# Substitutions in a minibinder against a Spiroplasma pentapeptide repeat-containing protein

The target is a pentapeptide repeat-containing protein from Spiroplasma.

Target sequence: MKTIQDMIKDLTGIDVEKNKIIKYLEEEVLYLSGANLRCAVLQSADLQSADLEETNLKNANLEYANLRSANLWCADLEYANLEYANLRSANLENACLVGTNLKNACLLGARITKEQLDQLTVIEENE

Starting binder sequence: SSREEREEFRRAVRRLAEGEDEDLAAEVERELRESIEAAKAAGEELSEEDTLAIFRIILGRILRRRR

Co-folded model of the target and the binder:
């Protein structure tokens, strides 16, 4: 039967120690600060309250993702798809939103600046 | 509840680490492959930590979907 170690080896060529995998995956807080998730296919992912500070999410598919109360401070969301995402109470301050698709996303209570909103307007008009 | 969800996740991780859930493993691998292949097509080389981060998010998504 294929293990987590086997999957990672097959997909990336990386040998990861089993105990390290278990320790990382069982962490109580979803700590993703600084992670490279560029182009990740994460539609419908449950990222409620996740620490995504300074995370690279360029071109990620987060359609329908639950990002309620997530910390996206300084995250790079350039060209990410957040259509239908739940961003209620999320911290989007200083995140890059150039080309980000927020159509039908819930932003109630989200921390987002006027400059970031202008990023969305300008890019949508030029595309 | 949050506690029940964390316990379910931990059980799933342990089963997958031991190769004890072929159906879950196939589902996770399929979705992980999709994300990794998209990153490779964009020219990225993902680290061990990045891959584990994606894996964790995907497993949580699958478990929630199965509820």
């Amino acid at each position: 039967m294929k293990t987590i170690q086997d999957m990672i080896k097959d997909l990336t060529g990386i040998d990861v120690e089993k105990n390290k995998i278990i320790k990382y995956l069982e962490e109580e807080v979803l700590y993703l600060s600084g992670a490279n998730l560029r182009c990740a296919v994460l539609q419908s992912a449950d990222l409620q309250s996740a620490d995504l500070e300074e995370t690279n999410l360029k071109n990620a598919n987060l359609e329908y993702a639950n990002l309620r109360s997530a910390n996206l401070w300084c995250a790079d969301l350039e060209y990410a798809n957040l259509e239908y995402a739940n961003l209620r109470s999320a911290n989007l301050e200083n995140a890059c939103l150039v080309g980000t698709n927020l159509k039908n996303a819930c932003l109630l209570g989200a921390r987002i600046t006027k400059e970031q909103l202008d990023q969305l307007t300008v890019i949508e008009e030029n595309e | 509840s949050s506690r029940e969800e964390r316990e379910e996740f931990r059980r799933a991780v342990r089963r997958l680490a031991e190769g004890e859930d072929e159906d879950l493993a196939a589902e996770v691998e399929r979705e992980l492959r999709e994300s990794i292949e998209a990153a490779k097509a964009a020219g990225e080389e993902l680290s061990e930590e990045d891959t584990l981060a994606i894996f964790r998010i995907i497993l949580g998504r699958i478990l929630r979907r199965r509820r």

All structures and binding outcomes here are computed rather than measured.

## Trial 1: R61M

Q: Is the R61M variant predicted to be a stronger binder than the starting design?

A: No, it is predicted to bind about as well. On binder helix 3, R61 hydrogen-bonds to the backbone of target V41 and Q43 and rests against L42 and S44. Methionine gives up those bonds but touches target L42 and A45, which may compensate. The starting design remains the incumbent, the best design so far.

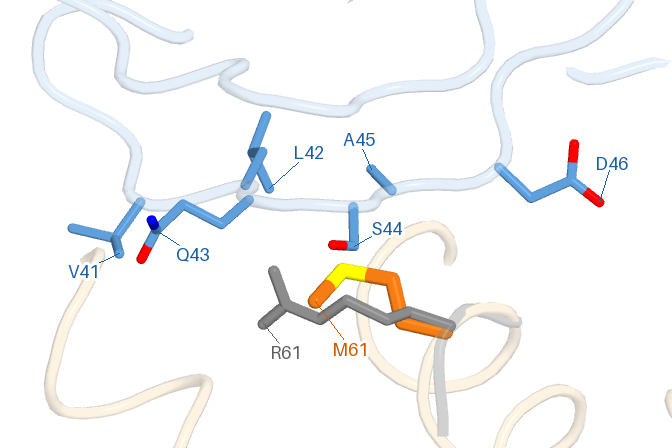
R61M beside target V41, L42, Q43, S44 and A45, with the old side chain gray, the new one orange and target residues blue. In every panel, a dashed line is a polar contact in that particular model; some don't hold up in repeat predictions, and the text doesn't count them.

## Trial 2: I57T

Q: How does I57T rate as a change to predicted binding?

A: Very harmful, most likely. I57, on binder helix 3, lies against target L42 and L47. With threonine, the binder has no reliably predicted placement on the target. A smaller, polar side chain probably suits these leucines poorly, and isoleucine stays.

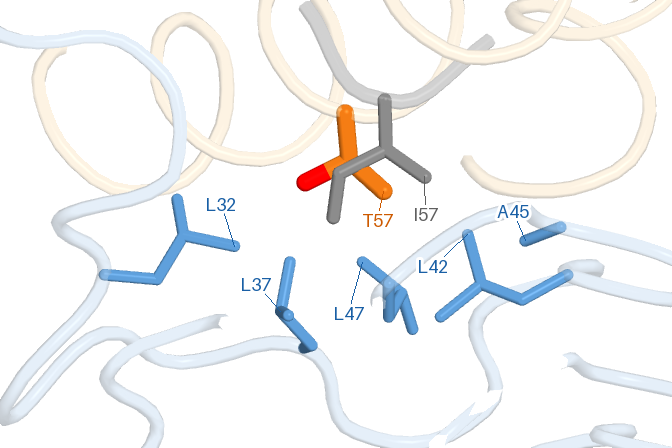
I57T with target L32, L37, L42, A45 and L47.

## Trial 3: R10E

Q: True or false: R10E weakens predicted binding?

A: False; predicted binding barely shifts. Arginine and glutamate both touch target E26 from binder helix 1. Reversing the charge beside an acidic residue might seem costly, but this contact appears to depend little on charge. The incumbent stands.

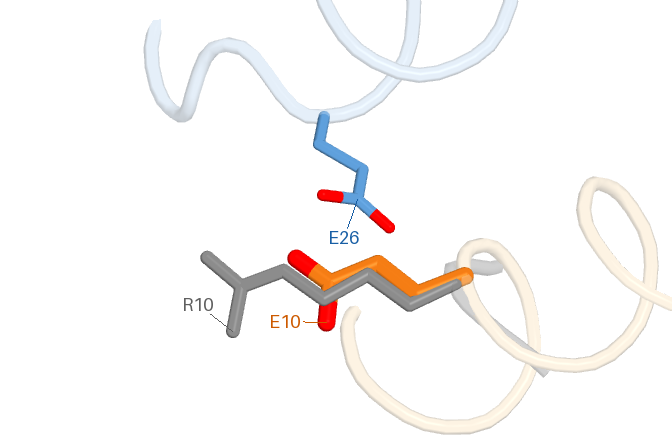
R10E beside target E26.

## Trial 4: L46W+R56I

Q: What verdict describes the predicted effect of L46W+R56I on binding?

A: Decline, and a large one. Binder loop residue L46 only grazes target I14 and N36, whereas R56 on helix 3 lies against target L25 and L30 and hydrogen-bonds to the backbone of E27 and V29. The variant yields no dependable model of the complex. Isoleucine cannot make those bonds, and tryptophan may crowd the loop, but their effects cannot be separated. Neither is kept.

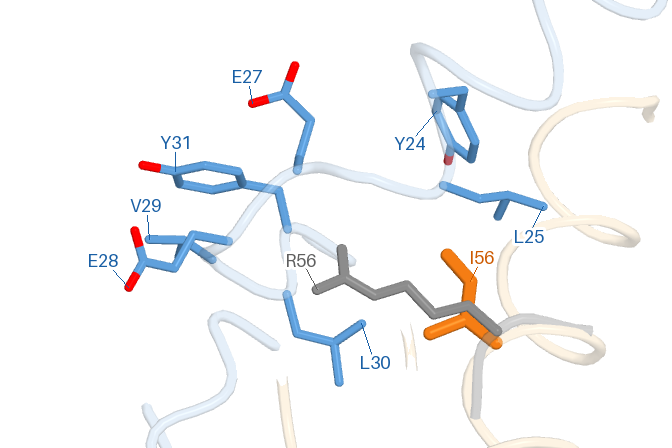
R56I with target Y24, L25, E27, V29 and L30.

## Trial 5: V13M+R61W

Q: Will V13M+R61W let the binder engage the target more strongly in the model?

A: No, far less strongly, by prediction. V13 on binder helix 1 meets target I22 and L25, while binder R61 bonds to the backbone of target V41 and Q43. The variant's placement is too uncertain to show new contacts. Added bulk at either site could be responsible, and both substitutions are dropped.

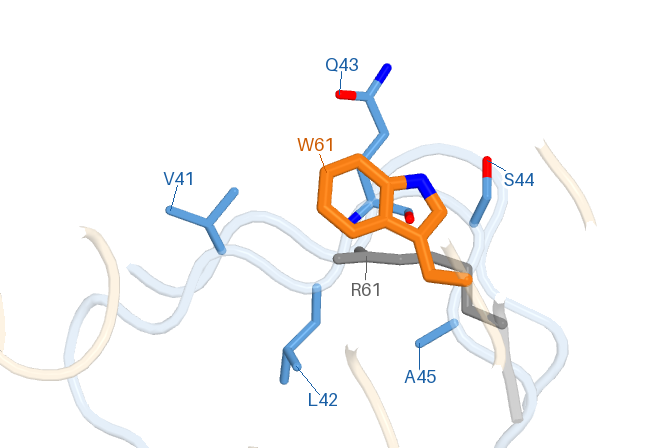
R61W with target V41, L42, Q43, S44 and A45.

## Trial 6: V13W+S35I

Q: Does V13W+S35I sacrifice predicted binding strength?

A: Yes, predicted strength falls. Binder W13 keeps target L25 but trades I22 for I21 and E26. On binder helix 2, S35 hydrogen-bonds to the backbone of target V41, which isoleucine merely brushes. Binder A17, E34 and L52 also lose touch with target I22, V41 and I21, respectively. Disturbed packing or the missing bond could explain the result, and the pair is discarded.

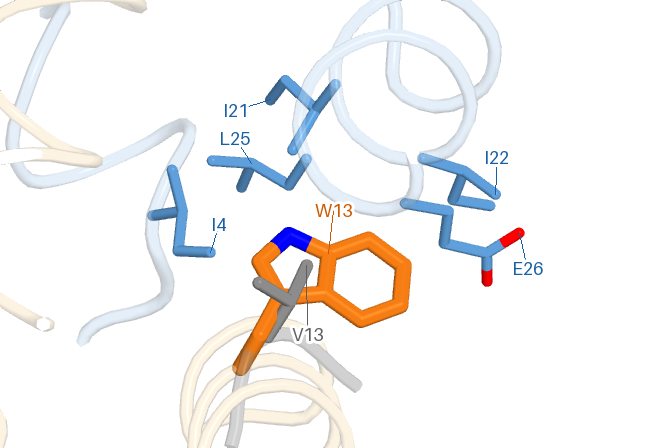
V13W with target I21, I22, L25 and E26.

## Trial 7: R6Y

Q: Is the R6Y variant expected to bind more strongly?

A: No, its expected binding is about the same. R6 on binder helix 1 forms a salt bridge with target E28. Tyrosine instead lies along target E26, E27 and E28 and bonds to the E26 backbone, while binder R56 loses its bond to target V29. Gains and losses seem to cancel, and R6 stays.

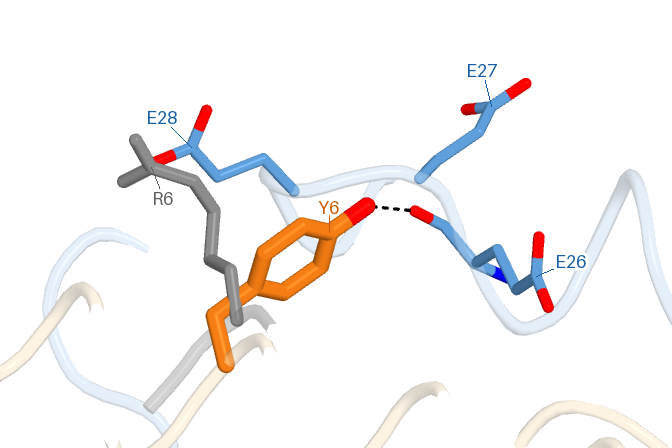
R6Y beside target E26, E27 and E28.

## Trial 8: D21E

Q: How should we rate the computed effect of D21E on binding?

A: Neutral, most likely. Neither side chain makes a lasting contact with the target from this binder loop, and both carry the same charge. The incumbent is unchanged.

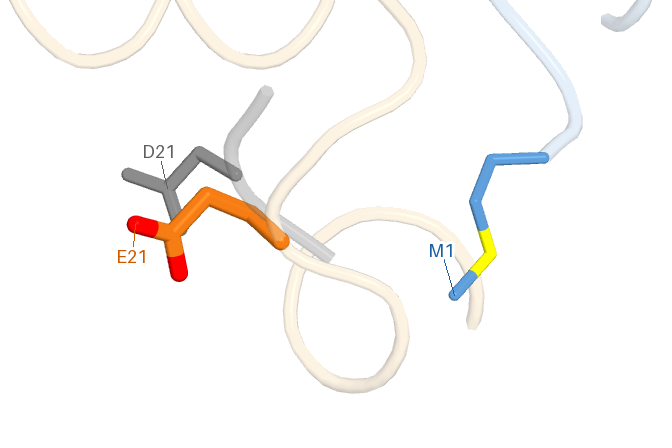
D21E with target M1.

## Trial 9: I57Y

Q: True or false: I57Y makes a weaker binder in the model?

A: True, it is predicted to be much weaker. Where binder I57 fits against target L42 and L47, tyrosine leaves no trustworthy arrangement of the complex. Since the smaller threonine also fares badly, this leucine patch probably selects for both size and nonpolar character. I57 is retained.

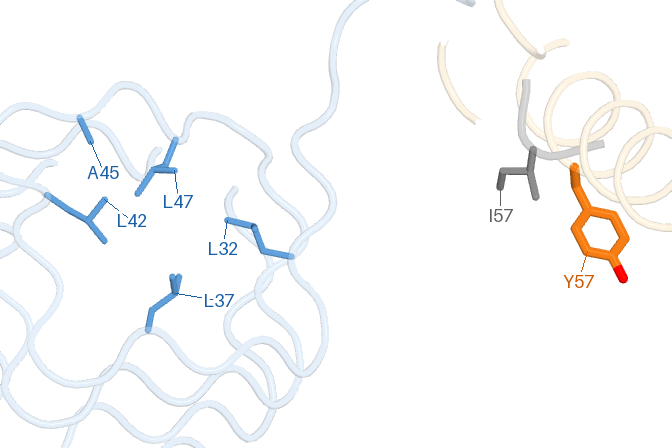
I57Y with target L32, L37, L42, A45 and L47.

## Trial 10: E18D+R56K

Q: What does E18D+R56K mean for predicted binding?

A: Improvement. On binder helix 1, the shorter D18 preserves the salt bridge to target K18. Binder K56 still lies against target L25 and L30, but its backbone hydrogen bonds go to target Y24 and E27 in place of E27 and V29. Lysine may suit the carbonyls at the end of this target helix, although this trial cannot divide the credit. Both substitutions enter the incumbent.

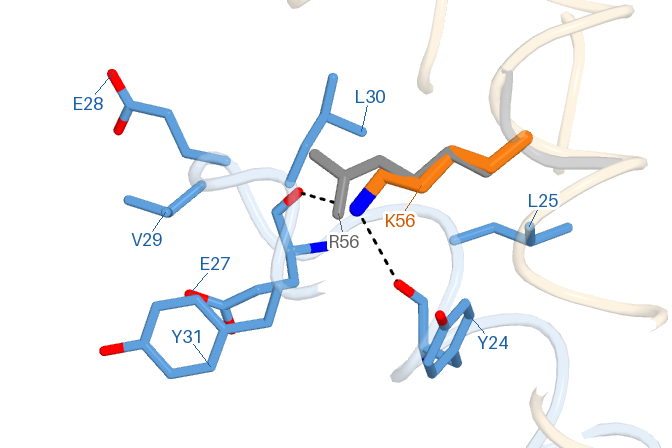
R56K with target Y24, L25, E27, V29 and L30.

## Trial 11: I62V

Q: Will I62V let the modelled binder hold the target more strongly?

A: Yes, more strongly, according to the prediction. Neither isoleucine nor the smaller valine at this site on binder helix 3 touches the target consistently, so the contacts do not explain the gain. V62 is carried forward.

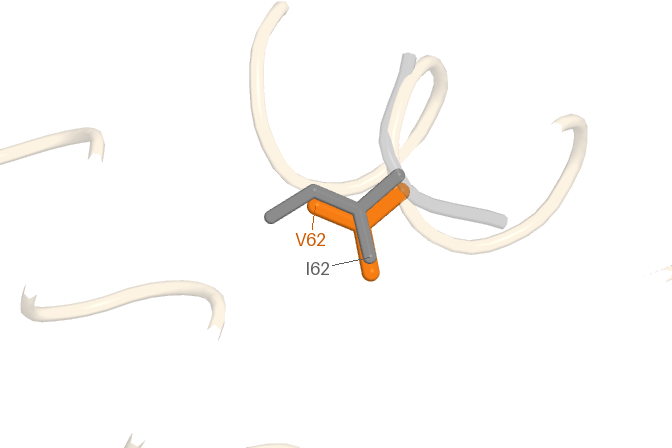
I62V, with no target residue close enough to be drawn.

## Trial 12: S35N

Q: Does S35N give up any computed binding strength?

A: No, computed strength improves. Like serine, binder N35 touches target V41 and hydrogen-bonds to its backbone. Elsewhere, binder L32, A42 and E48 gain contacts with target M7, C39 and I14, respectively, and binder R33 no longer sits near the like charge of target K2. Binder K40 loses its bond to target L11, and binder T51 its contact with target T12. The longer amide may let helix 2 settle differently while keeping its hydrogen bond. N35 joins the incumbent.

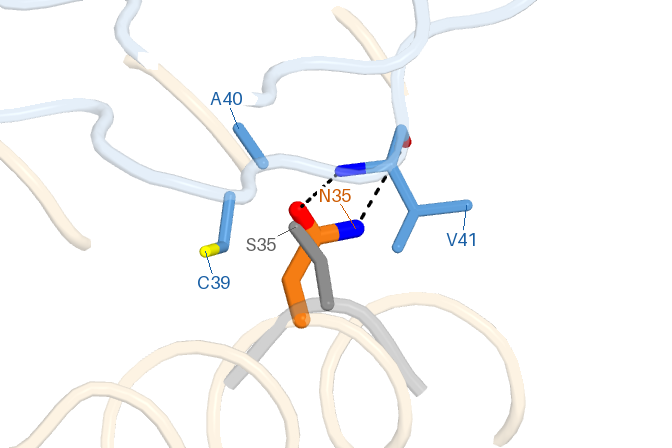
S35N beside target C39, A40 and V41.

## Trial 13: R61M

Q: Made on the present incumbent, is the R61M variant predicted to be a stronger binder?

A: No, it is predicted to be weaker. Methionine again forfeits the backbone bonds to target V41 and Q43, but now touches only A45, without the L42 contact seen in trial 1. Perhaps less packing is left to offset the lost bonds. A substitution that is neutral in one background can be costly in another, and R61 stays.

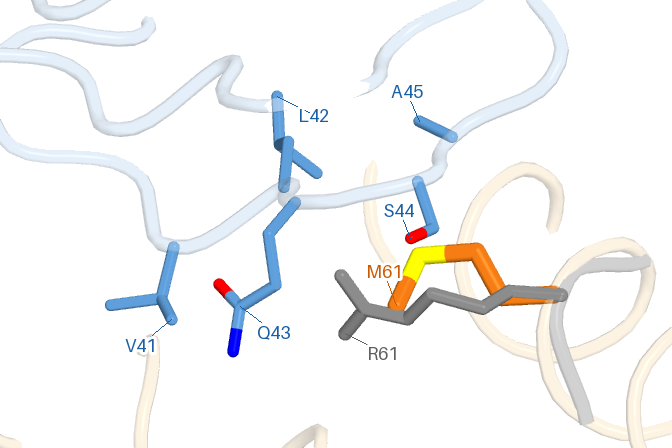
R61M with target V41, L42, Q43, S44 and A45.

## Trial 14: E29W

Q: What rating does E29W earn for predicted binding?

A: Severely harmful, most likely. E29 on binder helix 2 touches target K2 and M7 and forms a salt bridge with K2, though it also lies near acidic target D10. Tryptophan keeps the packing and adds target L11, but the salt bridge disappears and binder L32 loses target M7. Extra nonpolar surface seems a poor trade for the charge pair, and bulk may add to the cost. E29 remains.

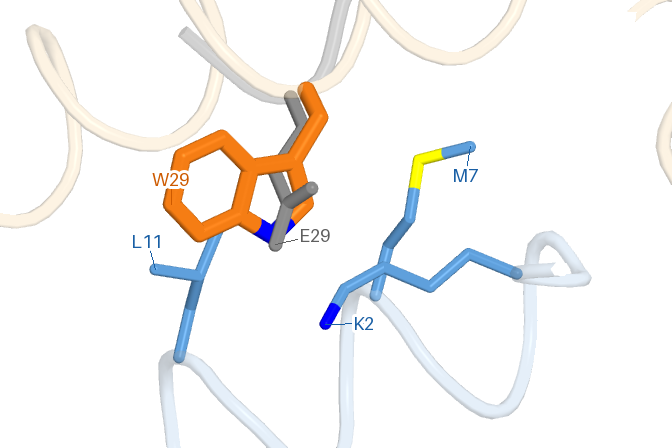
E29W with target K2, M7 and L11.

## Trial 15: T51R

Q: True or false: T51R lowers the expected affinity?

A: True, expected affinity drops. T51 on binder helix 3 rests on target I8. Arginine instead reaches target T12 and bonds to the backbone of L11. Some contacts appear elsewhere, but binder F9 loses target L25, and binder E29 stops packing against target K2 and M7. The long side chain may unsettle more than its new bond repays, so T51 is kept.

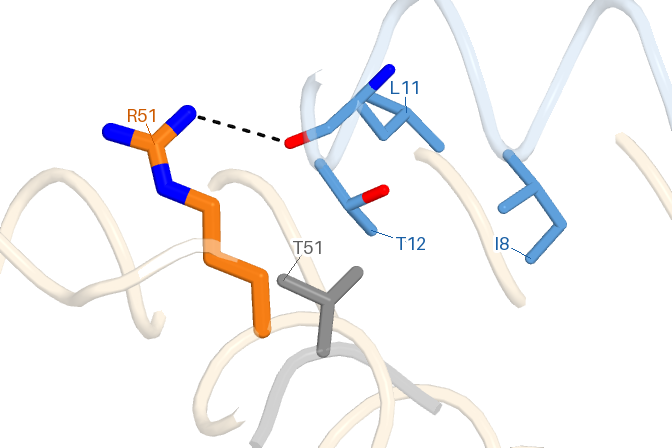
T51R with target I8, L11 and T12.

## Trial 16: A53V

Q: Which verdict sums up the modelled binding consequence of A53V?

A: Decline. A53 on binder helix 3 only skims target Y24 and L32. Valine makes fuller contact with target L32 and reaches L37, while binder I57 loses target L30. More local packing need not help: a branched side chain may hold the helix off the surface. Alanine stays.

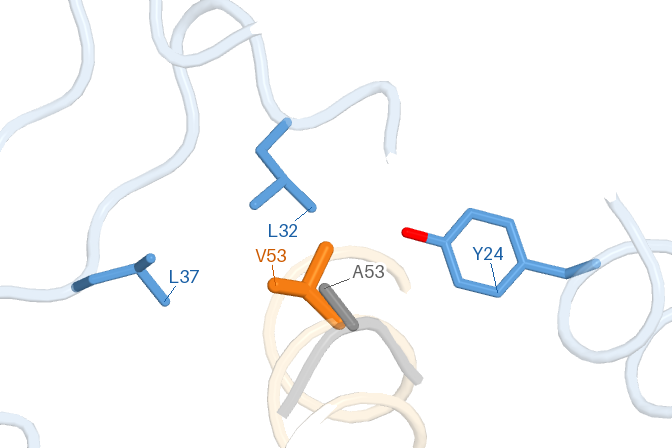
A53V with target Y24, L32 and L37.

## Trial 17: K56R

Q: Will K56R let the binder engage more strongly, as predicted from its structure?

A: No, the prediction is for weaker binding. Arginine still lies against target L25 and L30, but its backbone bonds return from target Y24 and E27 to E27 and V29. Because binder D18 remains, this reversal isolates position 56 and supports a preference for lysine, plausibly through its bonding geometry. The incumbent keeps K56.

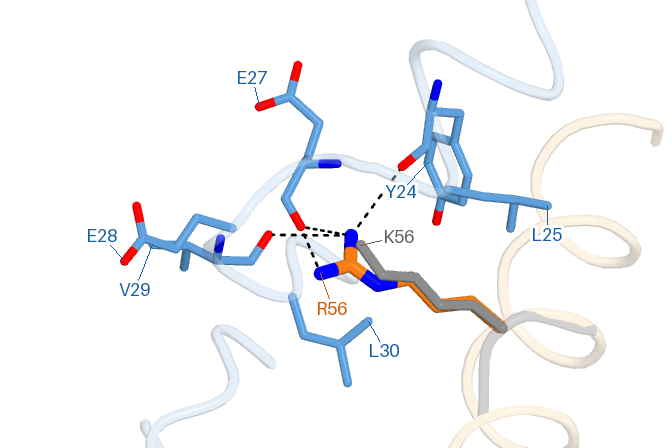
K56R with target Y24, L25, E27, V29 and L30.

## Trial 18: A53D

Q: Does A53D cost the binder any predicted strength?

A: Yes, predicted strength is lost. Aspartate turns alanine's glancing contacts with target Y24 and L32 into closer packing and hydrogen-bonds to Y24, while binder I57 and R61 lose target L30 and S44, respectively. Burying a charge may be costly, but since valine also fares worse, limited room is the simpler inference. A53 is retained.

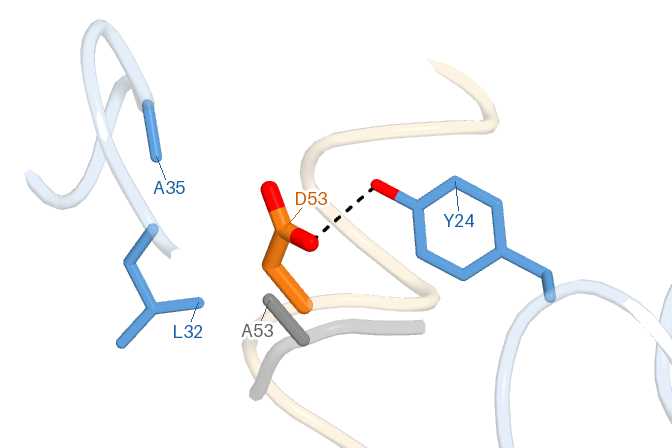
A53D with target Y24, L32 and A35.

## Trial 19: L32F

Q: Is the L32F variant a stronger binder by computation?

A: Yes, it is predicted to be stronger. On binder helix 2, leucine touches target M7 and L11, whereas phenylalanine meets I8 and L11. Binder K40 regains its bond to the target L11 backbone, and binder E48 touches target K20. The ring may fill this nonpolar helix face better. The gain comes even though binder R33 again approaches target K2 and binder I57 loses target L30, so that lost contact alone is unlikely to explain earlier declines. F32 is kept.

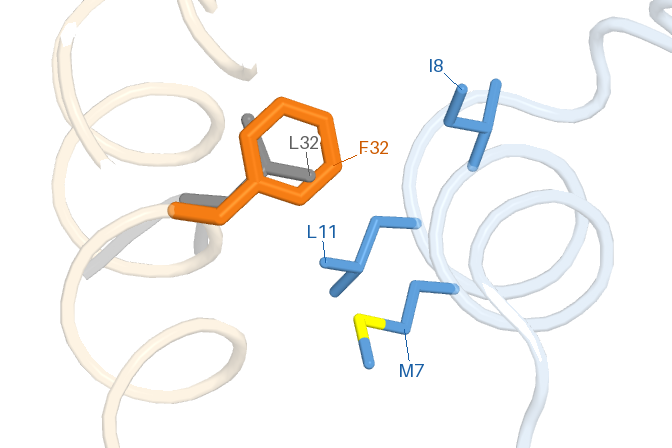
L32F with target M7, I8 and L11.

## The resulting design and what the target wants

The best design overall carries E18D+L32F+S35N+R56K+I62V. It is predicted to bind far better than the start, and its interface is modelled with confidence.

Final binder sequence: SSREEREEFRRAVRRLADGEDEDLAAEVEREFRENIEAAKAAGEELSEEDTLAIFKIILGRVLRRRR

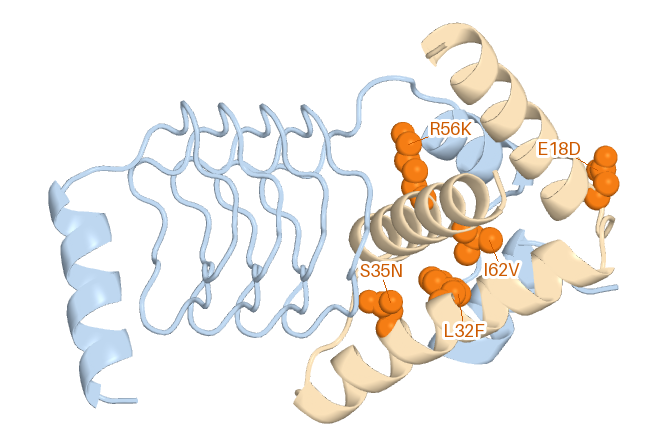
The whole final complex, with the target pale blue, the binder pale orange and the side chains that differ from the start as orange spheres.

The predictions favor well-fitted nonpolar side chains on two target surfaces. Against target L32, L42 and L47, they favor isoleucine at binder position 57. Against target I8 and L11, they favor phenylalanine at binder position 32. Binder V13, L52 and F55 cover more of the target's helices, though none is tested alone.

Around this packing, the predictions favor hydrogen-bond donors that reach the target backbone: binder K56 for target Y24 and E27, binder N35 for target V41, and, in the improved background, binder R61 for target V41 and Q43. They also favor keeping binder E29 paired with target K2. Binder V62 helps for no visible reason, and the separate effect of D18 is unknown. Binder positions 6, 10 and 21 tolerate the one replacement tried at each.

The predictions argue against threonine or tyrosine at binder position 57, tryptophan at 29, arginine at 51, and enlarging alanine 53. Several of those substitutions add contacts and still lower predicted binding, so a new contact has to be weighed against what it displaces.